# Substitutions in a minibinder against a putative adenylate kinase

The target is a putative adenylate kinase from Methanonatronarchaeia, possibly one domain of it: MKIAITGTPGTGKTTATKKLPKKYSVTHLNELVKNKQLYTEKDKKRDSYIIDLQKIEQTIPEKGVFESHFSHQLDVDRIIILRCHPTQLRKRLKQKNFNEQKINENVMAETVDVILLEAMQTQKPINEIDTTNLNPKQVAEKIQETIEKQPEENTGKIDWINELNEENDIQL

The starting design is a 70-residue minibinder: NEKERLQRKLEMFQELKAEFEAAIGQPNLKYEVPANDNSGPSITAPGGDSELLMEFISKLFELFVELSKQ

In silico complex, binder last:
């Protein structure tokens, strides 16, 4: 079974999956891409590599947990999406010293559900985990529970814009 | 209800994505990983252009705000 752990950068994917038991065979895809040069080009302006999904697919193990902000685009059996309220996400990204451009991009992407909407297009089973008020150990426990129980899809309960609009606070 | 709102968001996302891909002549969003540890990963738009990403997301934001008022 191949399981994607995905989510907007800053939602806690890496720190939580590093706390999973070794039996889950976690692959951290960003490290794999850099170490095995699984990219098409380097973008000097953004100081980043543009990934090559086909090369990644050919390289990854046939089973395990695959962690990144793009893992839902791989041929996986289930998708787990970590979510984080945009206000808290901005604080987390600032603490990690992301530059302001990347912070704004990621906060806005989370706000409009980009990863959830991309994952829905795959028609694979999706579970969301709200990490806003959880520490890495608590997130890992919810990930592990989701992997073991394989619950029904629970998409749609997290809607940041609707929550902000009901509070009459749409500022990000 | 929550599922109906999400389905409408998916439809708006797919329509806007198709519109952007047609206008720029490139398929699919691209993804990036940081070249060094001092920069974070980011989601990127078709063509890897930050300005295009933010234009796409800003239009989605406007659509989703309007949807939330219904």
């Amino acid at each position: 079974m191949k399981i994607a752990i995905t989510g907007t950068p800053g939602t806690g994917k890496t720190t939580a999956t590093k706390k999973l038991p070794k039996k889950y065979s976690v692959t951290h895809l960003n490290e794999l891409v850099k170490n095995k040069q699984l990219y098409t080009e380097k973008d000097k302006k953004r100081d980043s590599y543009i990934i090559d999904l086909q090369k990644i697919e050919q390289t990854i193990p046939e089973k395990g947990v695959f962690e990144s902000h793009f893992s839902h685009q791989l041929d996986v059996d289930r998708i787990i999406i970590l979510r984080c309220h945009p206000t808290q996400l901005r604080k987390r990204l600032k603490q990690k010293n992301f530059n302001e451009q990347k912070i704004n991009e990621n906060v806005m992407a989370e706000t409009v559900d980009v990863i959830l909407l991309e994952a829905m297009q795959t028609q694979k089973p999706i579970n969301e985990i709200d990490t806003t008020n959880l520490n890495p150990k608590q997130v890992a426990e919810k990930i592990q529970e989701t992997i073991e129980k394989q619950p029904e899809e629970n998409t749609g309960k997290i809607d940041w814009i609707n929550e902000l609009n009901e509070e009459n606070d749409i500022q990000l | 209800n929550e599922k109906e709102r999400l389905q409408r968001k998916l439809e708006m996302f797919q329509e806007l994505k198709a519109e952007f891909e047609a206008a720029i002549g490139q398929p699919n969003l691209k993804y990036e990983v940081p070249a060094n540890d001092n920069s974070g990963p980011s989601i990127t738009a078709p063509g890897g252009d930050s300005e295009l990403l933010m234009e796409f997301i800003s239009k989605l934001f406007e659509l989703f705000v309007e949807l939330s008022k219904q």

All structures and binding effects here are inferred by computation, not measured.

## The site

Binder helix 1 lies across target L117 and M120, with acidic D113 and D159 nearby. Binder strand 1 pairs with the backbone of target Y49 and I51, and the following loop and strand 2 reach target P9, H69 and K102. Binder helix 2 covers a nonpolar patch around target M108, V112 and I161.

Each mutant is made from the best design so far, called the template, and is compared with it. Substitutions always refer to the binder.

## I57T and F64N

Making I57T and F64N in helix 2 leaves predicted binding about the same. Threonine keeps isoleucine's contacts with target M108 and V112 but loses A109. Asparagine retains target I161 while giving up V112 and L117. This face seems to tolerate some loss of packing, and the template stays.

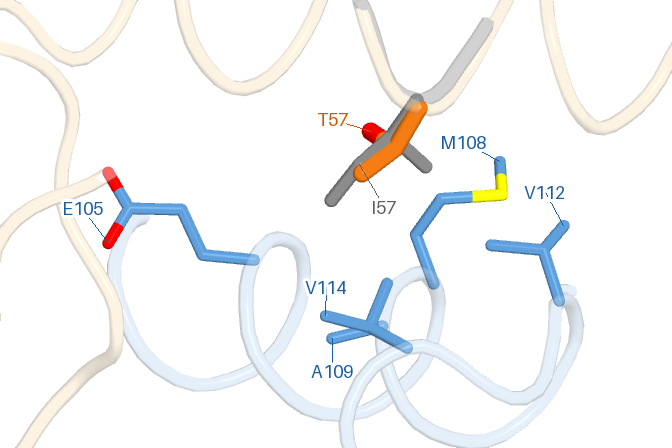
I57T, with the old side chain in gray, the new one in orange, and target residues including M108, A109 and V112 in blue. These views use one predicted model apiece and draw its polar contacts as dashes; only those that persist from model to model count as bonds in the text.

## K30H and S42D

K30H with S42D brings no appreciable predicted change, so neither is kept. In strand 1, histidine rests against target I50 as lysine does. In strand 2, aspartate keeps the backbone hydrogen bond to target H69, exchanging serine's contacts with target K102 and E105 for packing against P9 and H69.

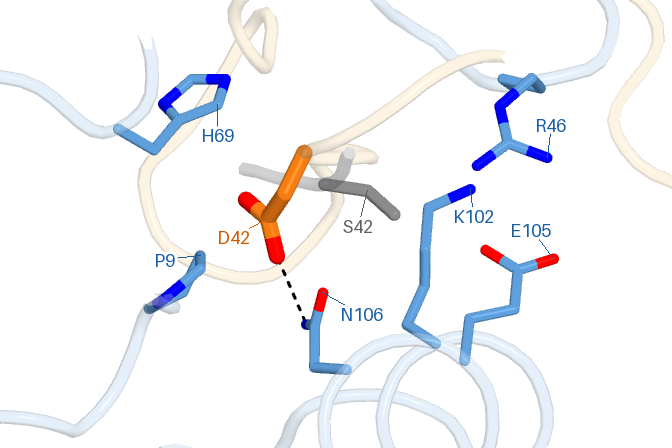
S42D among target P9, H69, K102 and E105.

## K9P and F64E

The K9P and F64E mutant shows a predicted loss and is discarded. In helix 1, proline touches target L117 but cannot make lysine's salt bridges to target D113 and D159, and it may strain the helix. Glutamate at 64 loses target L117 and I161 and brings negative charge close to target D113. Either substitution could be responsible.

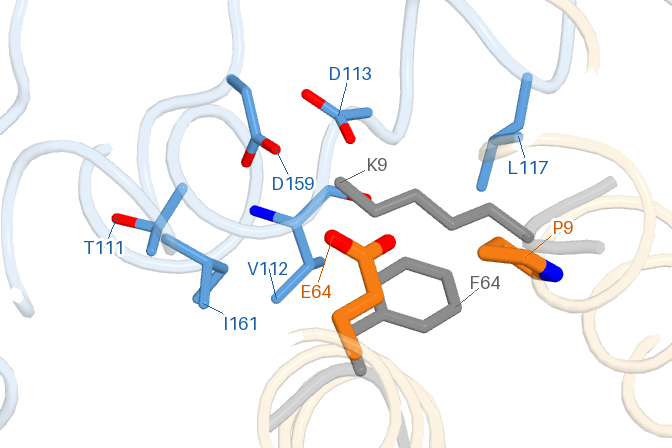
F64E and K9P near target V112, D113, L117 and D159.

## L10F and L60A

Predicted binding holds steady with L10F and L60A. Phenylalanine in helix 1 keeps target L117 and M120 and adds Q121, which binder F13 stops touching. Alanine in helix 2 still reaches target V112. Similar packing may explain the tie, and the template is unchanged.

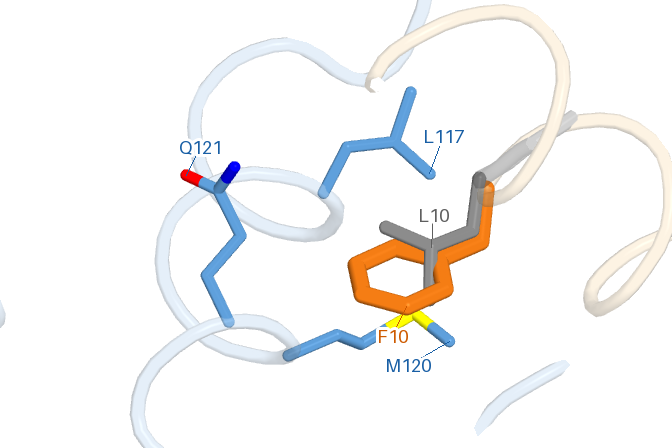
L10F beside target L117, M120 and Q121.

## S39D and P41V

The loop substitutions S39D and P41V are together predicted to be neutral and are not adopted. Where serine only grazes target K102, aspartate forms a salt bridge. Valine leaves proline's partners, target P9 and F98, for K102, E105 and N106. The loop appears to trade contacts of similar worth.

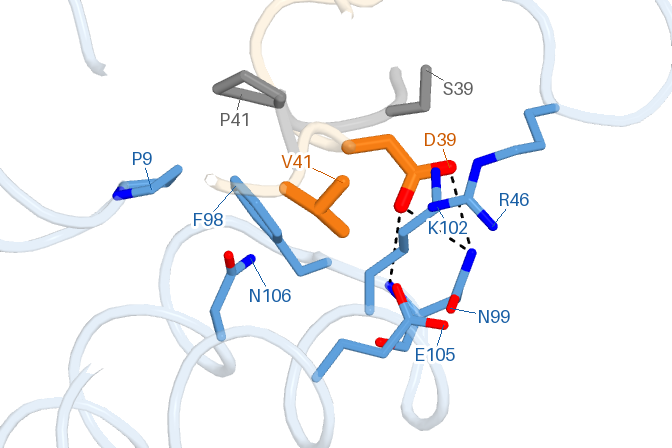
P41V and S39D, with the old binder laid onto the new pose, near target P9, F98, K102 and N106.

## K9I and L53M

K9I with L53M produces a large predicted loss, and the template stands. Isoleucine meets target L117 but forfeits the salt bridges to D113 and D159. In helix 2, methionine loses leucine's contact with target E105 and finds no lasting replacement. Both mutants lacking binder K9 fare worse, suggesting that its charge matters, although neither isolates it.

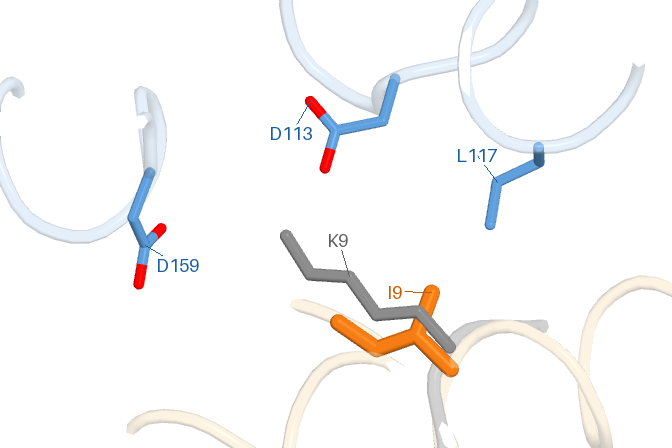
K9I with target D113, L117 and D159.

## Q26G and I57Y

A predicted gain follows from Q26G and I57Y. Loop position 26 has no stable target contact before or after. Tyrosine at 57 keeps target M108 and A109 and reaches V114 in place of V112. The larger ring may fill this patch better, though glycine could also help by changing the loop's shape. Both substitutions enter the template.

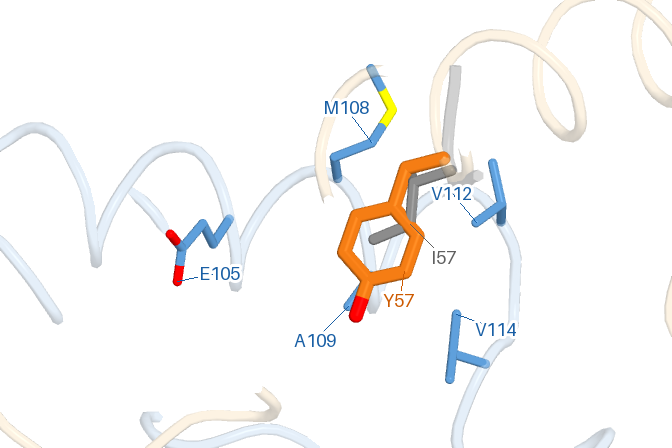
I57Y among target M108, A109, V112 and V114.

## Y31F and Y57W

On the new template, Y31F and Y57W give a predicted loss, and both are dropped. Phenylalanine in strand 1 preserves the backbone pairing and the packing against target I51, F70 and Q73. Without a hydroxyl, however, it loses the hydrogen bonds to target Q73 and E118. Tryptophan at 57 loses target A109, so both changes may contribute.

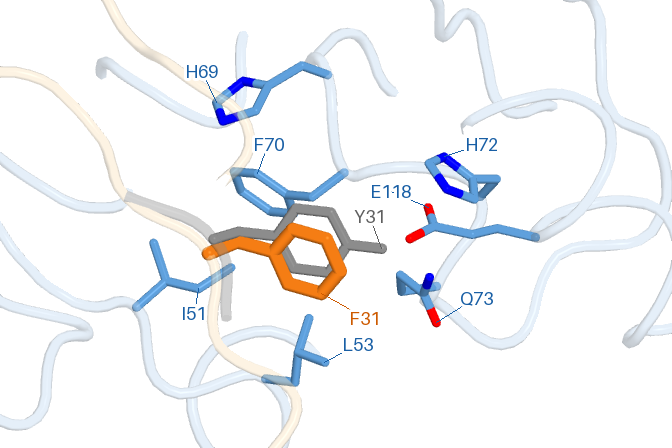
Y31F beside target I51, F70, Q73 and E118.

## R5S and N36H

R5S and N36H make little predicted difference and are not carried forward. Serine in helix 1 gives up arginine's salt bridge to target D159 and its contact with N162. Histidine in the loop keeps the hydrogen bond to target D47 and adds packing there. Either that salt bridge is dispensable or the histidine compensates.

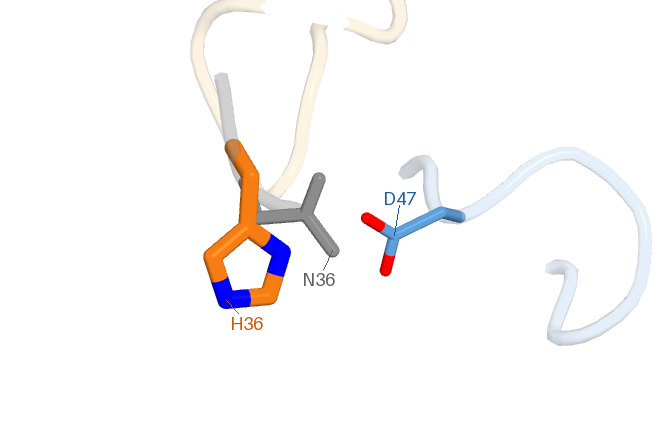
N36H next to target D47.

## Y31L and N38V

Combining Y31L with N38V leads to a predicted loss, leaving the template as it is. Leucine stays paired with target I51 but loses F70 and the hydrogen bonds to target Q73 and E118. Loop position 38 only brushes the target in either form. Both replacements of binder Y31 remove the same hydrogen bonds, making these a likely cause.

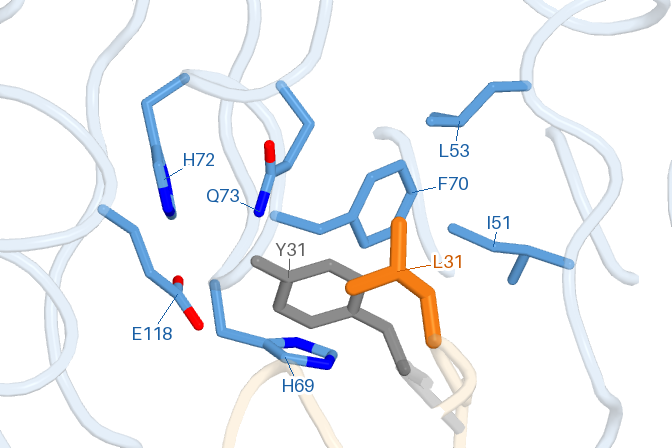
Y31L among target I51, L53, F70, Q73 and E118.

## E32L and P34S

For E32L and P34S in strand 1, the result is a predicted loss, and neither is retained. Leucine still lies against target R46 and S48, but lacks glutamate's salt bridges to target R46 and K102 and its hydrogen bond to S48. Position 34 makes only marginal contact either way. The missing charge is a plausible cause, though proline's rigidity may count too.

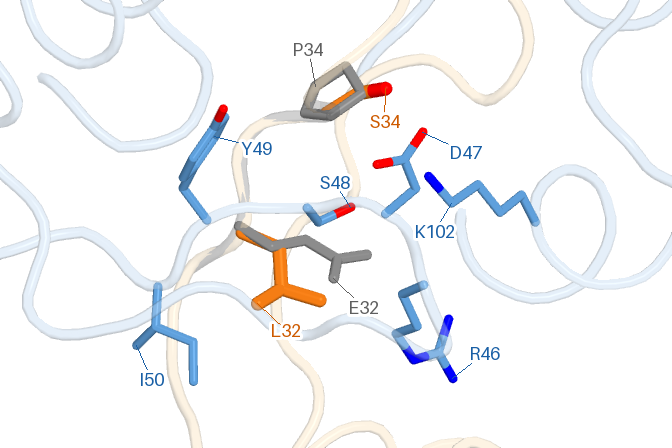
E32L and P34S near target R46, S48 and K102.

## V33K and F64V

V33K with F64V incurs a predicted loss and is set aside. Lysine keeps the strand pairing with target Y49, but its side chain meets target Y39 and I51 instead of N30 and Y49. Valine at 64 retains only target I161. Asparagine does likewise in an earlier, neutral mutant, which tentatively points to the lysine.

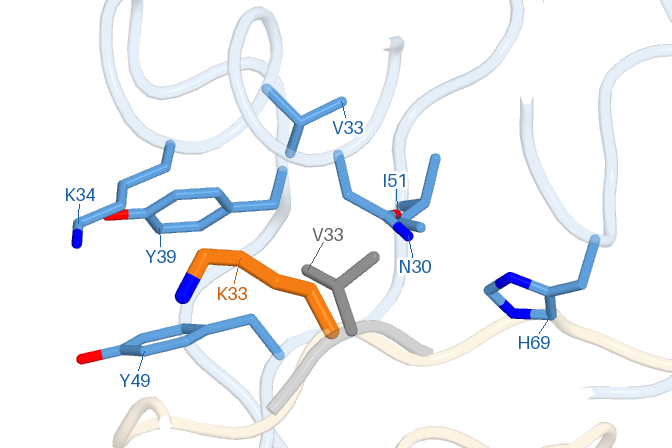
V33K with target N30, Y39, Y49 and I51.

## E32P and V33A

E32P and V33A yield a predicted loss, so the template remains. Proline gives up glutamate's salt bridges and hydrogen bonds and hardly meets the target. Alanine stays paired with target Y49, but nearby binder A35 loses its backbone bond to target D47. Proline may distort the strand as well as remove its charge.

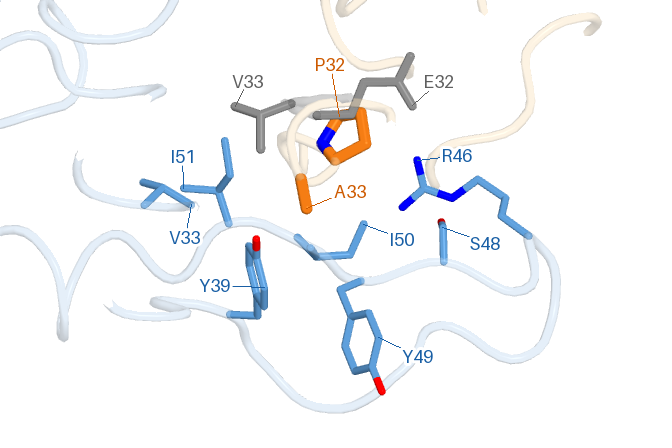
V33A and E32P near target Y39, R46, S48 and Y49.

## E2R and K30Y

With E2R and K30Y, the mutant shows a predicted gain and becomes the template. Arginine in helix 1 still touches target K157 but loses glutamate's salt bridge to it. Tyrosine sits against target I50, just as lysine does. These contacts do not explain the gain, and neither substitution is tested alone.

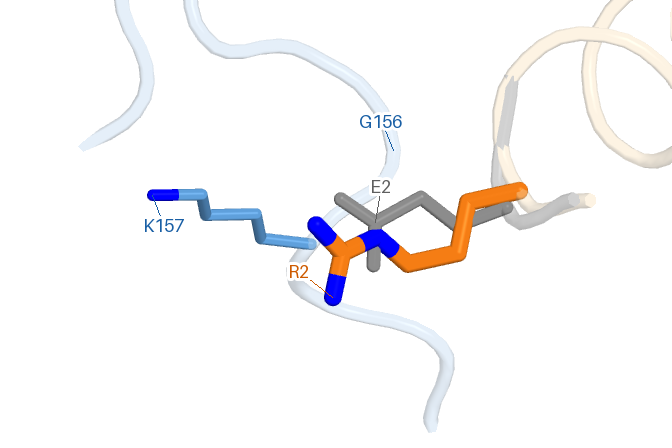
E2R beside target G156 and K157.

## A35D and T44F

A35D and T44F bring a predicted loss and are not kept. Aspartate in the loop retains alanine's contacts and adds a salt bridge to target K42 and a hydrogen bond to Y49, but its charge lies close to target D47. Phenylalanine in strand 2 reaches target V114 and E118, whereas threonine makes little contact. Meanwhile, binder S39 and S42 lose interactions with target K102. Repulsion and local rearrangement may outweigh the new contacts.

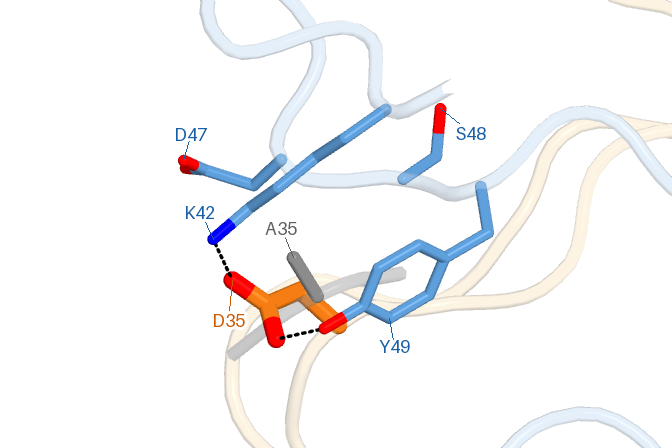
A35D among target K42, D47, S48 and Y49.

## The final design

The best design carries E2R, Q26G, K30Y and I57Y, a large predicted gain over the start: NRKERLQRKLEMFQELKAEFEAAIGGPNLYYEVPANDNSGPSITAPGGDSELLMEFYSKLFELFVELSKQ

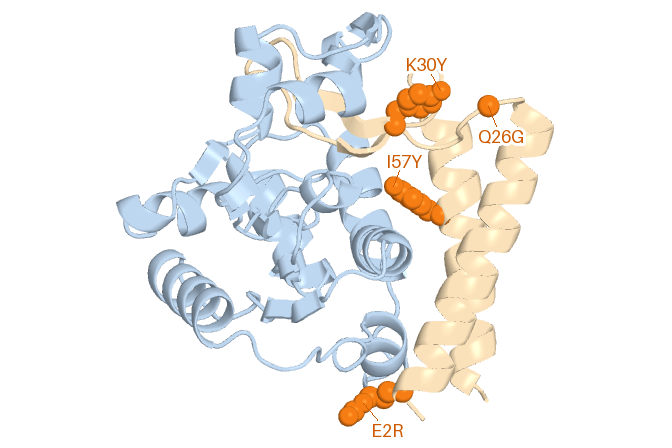
The final complex, with the target in pale blue, the binder in pale orange, and side chains that differ from the start as orange spheres.

## What this target wants

The predictions favor a binder strand paired with target Y49 and I51. It carries tyrosine at 31 for hydrogen bonds to target Q73 and E118, glutamate at 32 for target R46 and K102, and a compact, nonpolar valine at 33. They also favor lysine at binder position 9, facing target D113 and D159, and tyrosine at 57 over target M108, A109 and V114. Binder R2, G26 and Y30 accompany predicted gains for unclear reasons. Because substitutions come in pairs, each single-position preference is an inference.

The predictions argue against removing the charges at binder positions 9 and 32 or the hydroxyl at 31, placing proline at 9 or 32, and setting acidic side chains beside target D47 or D113. Added contacts alone do not ensure a predicted gain.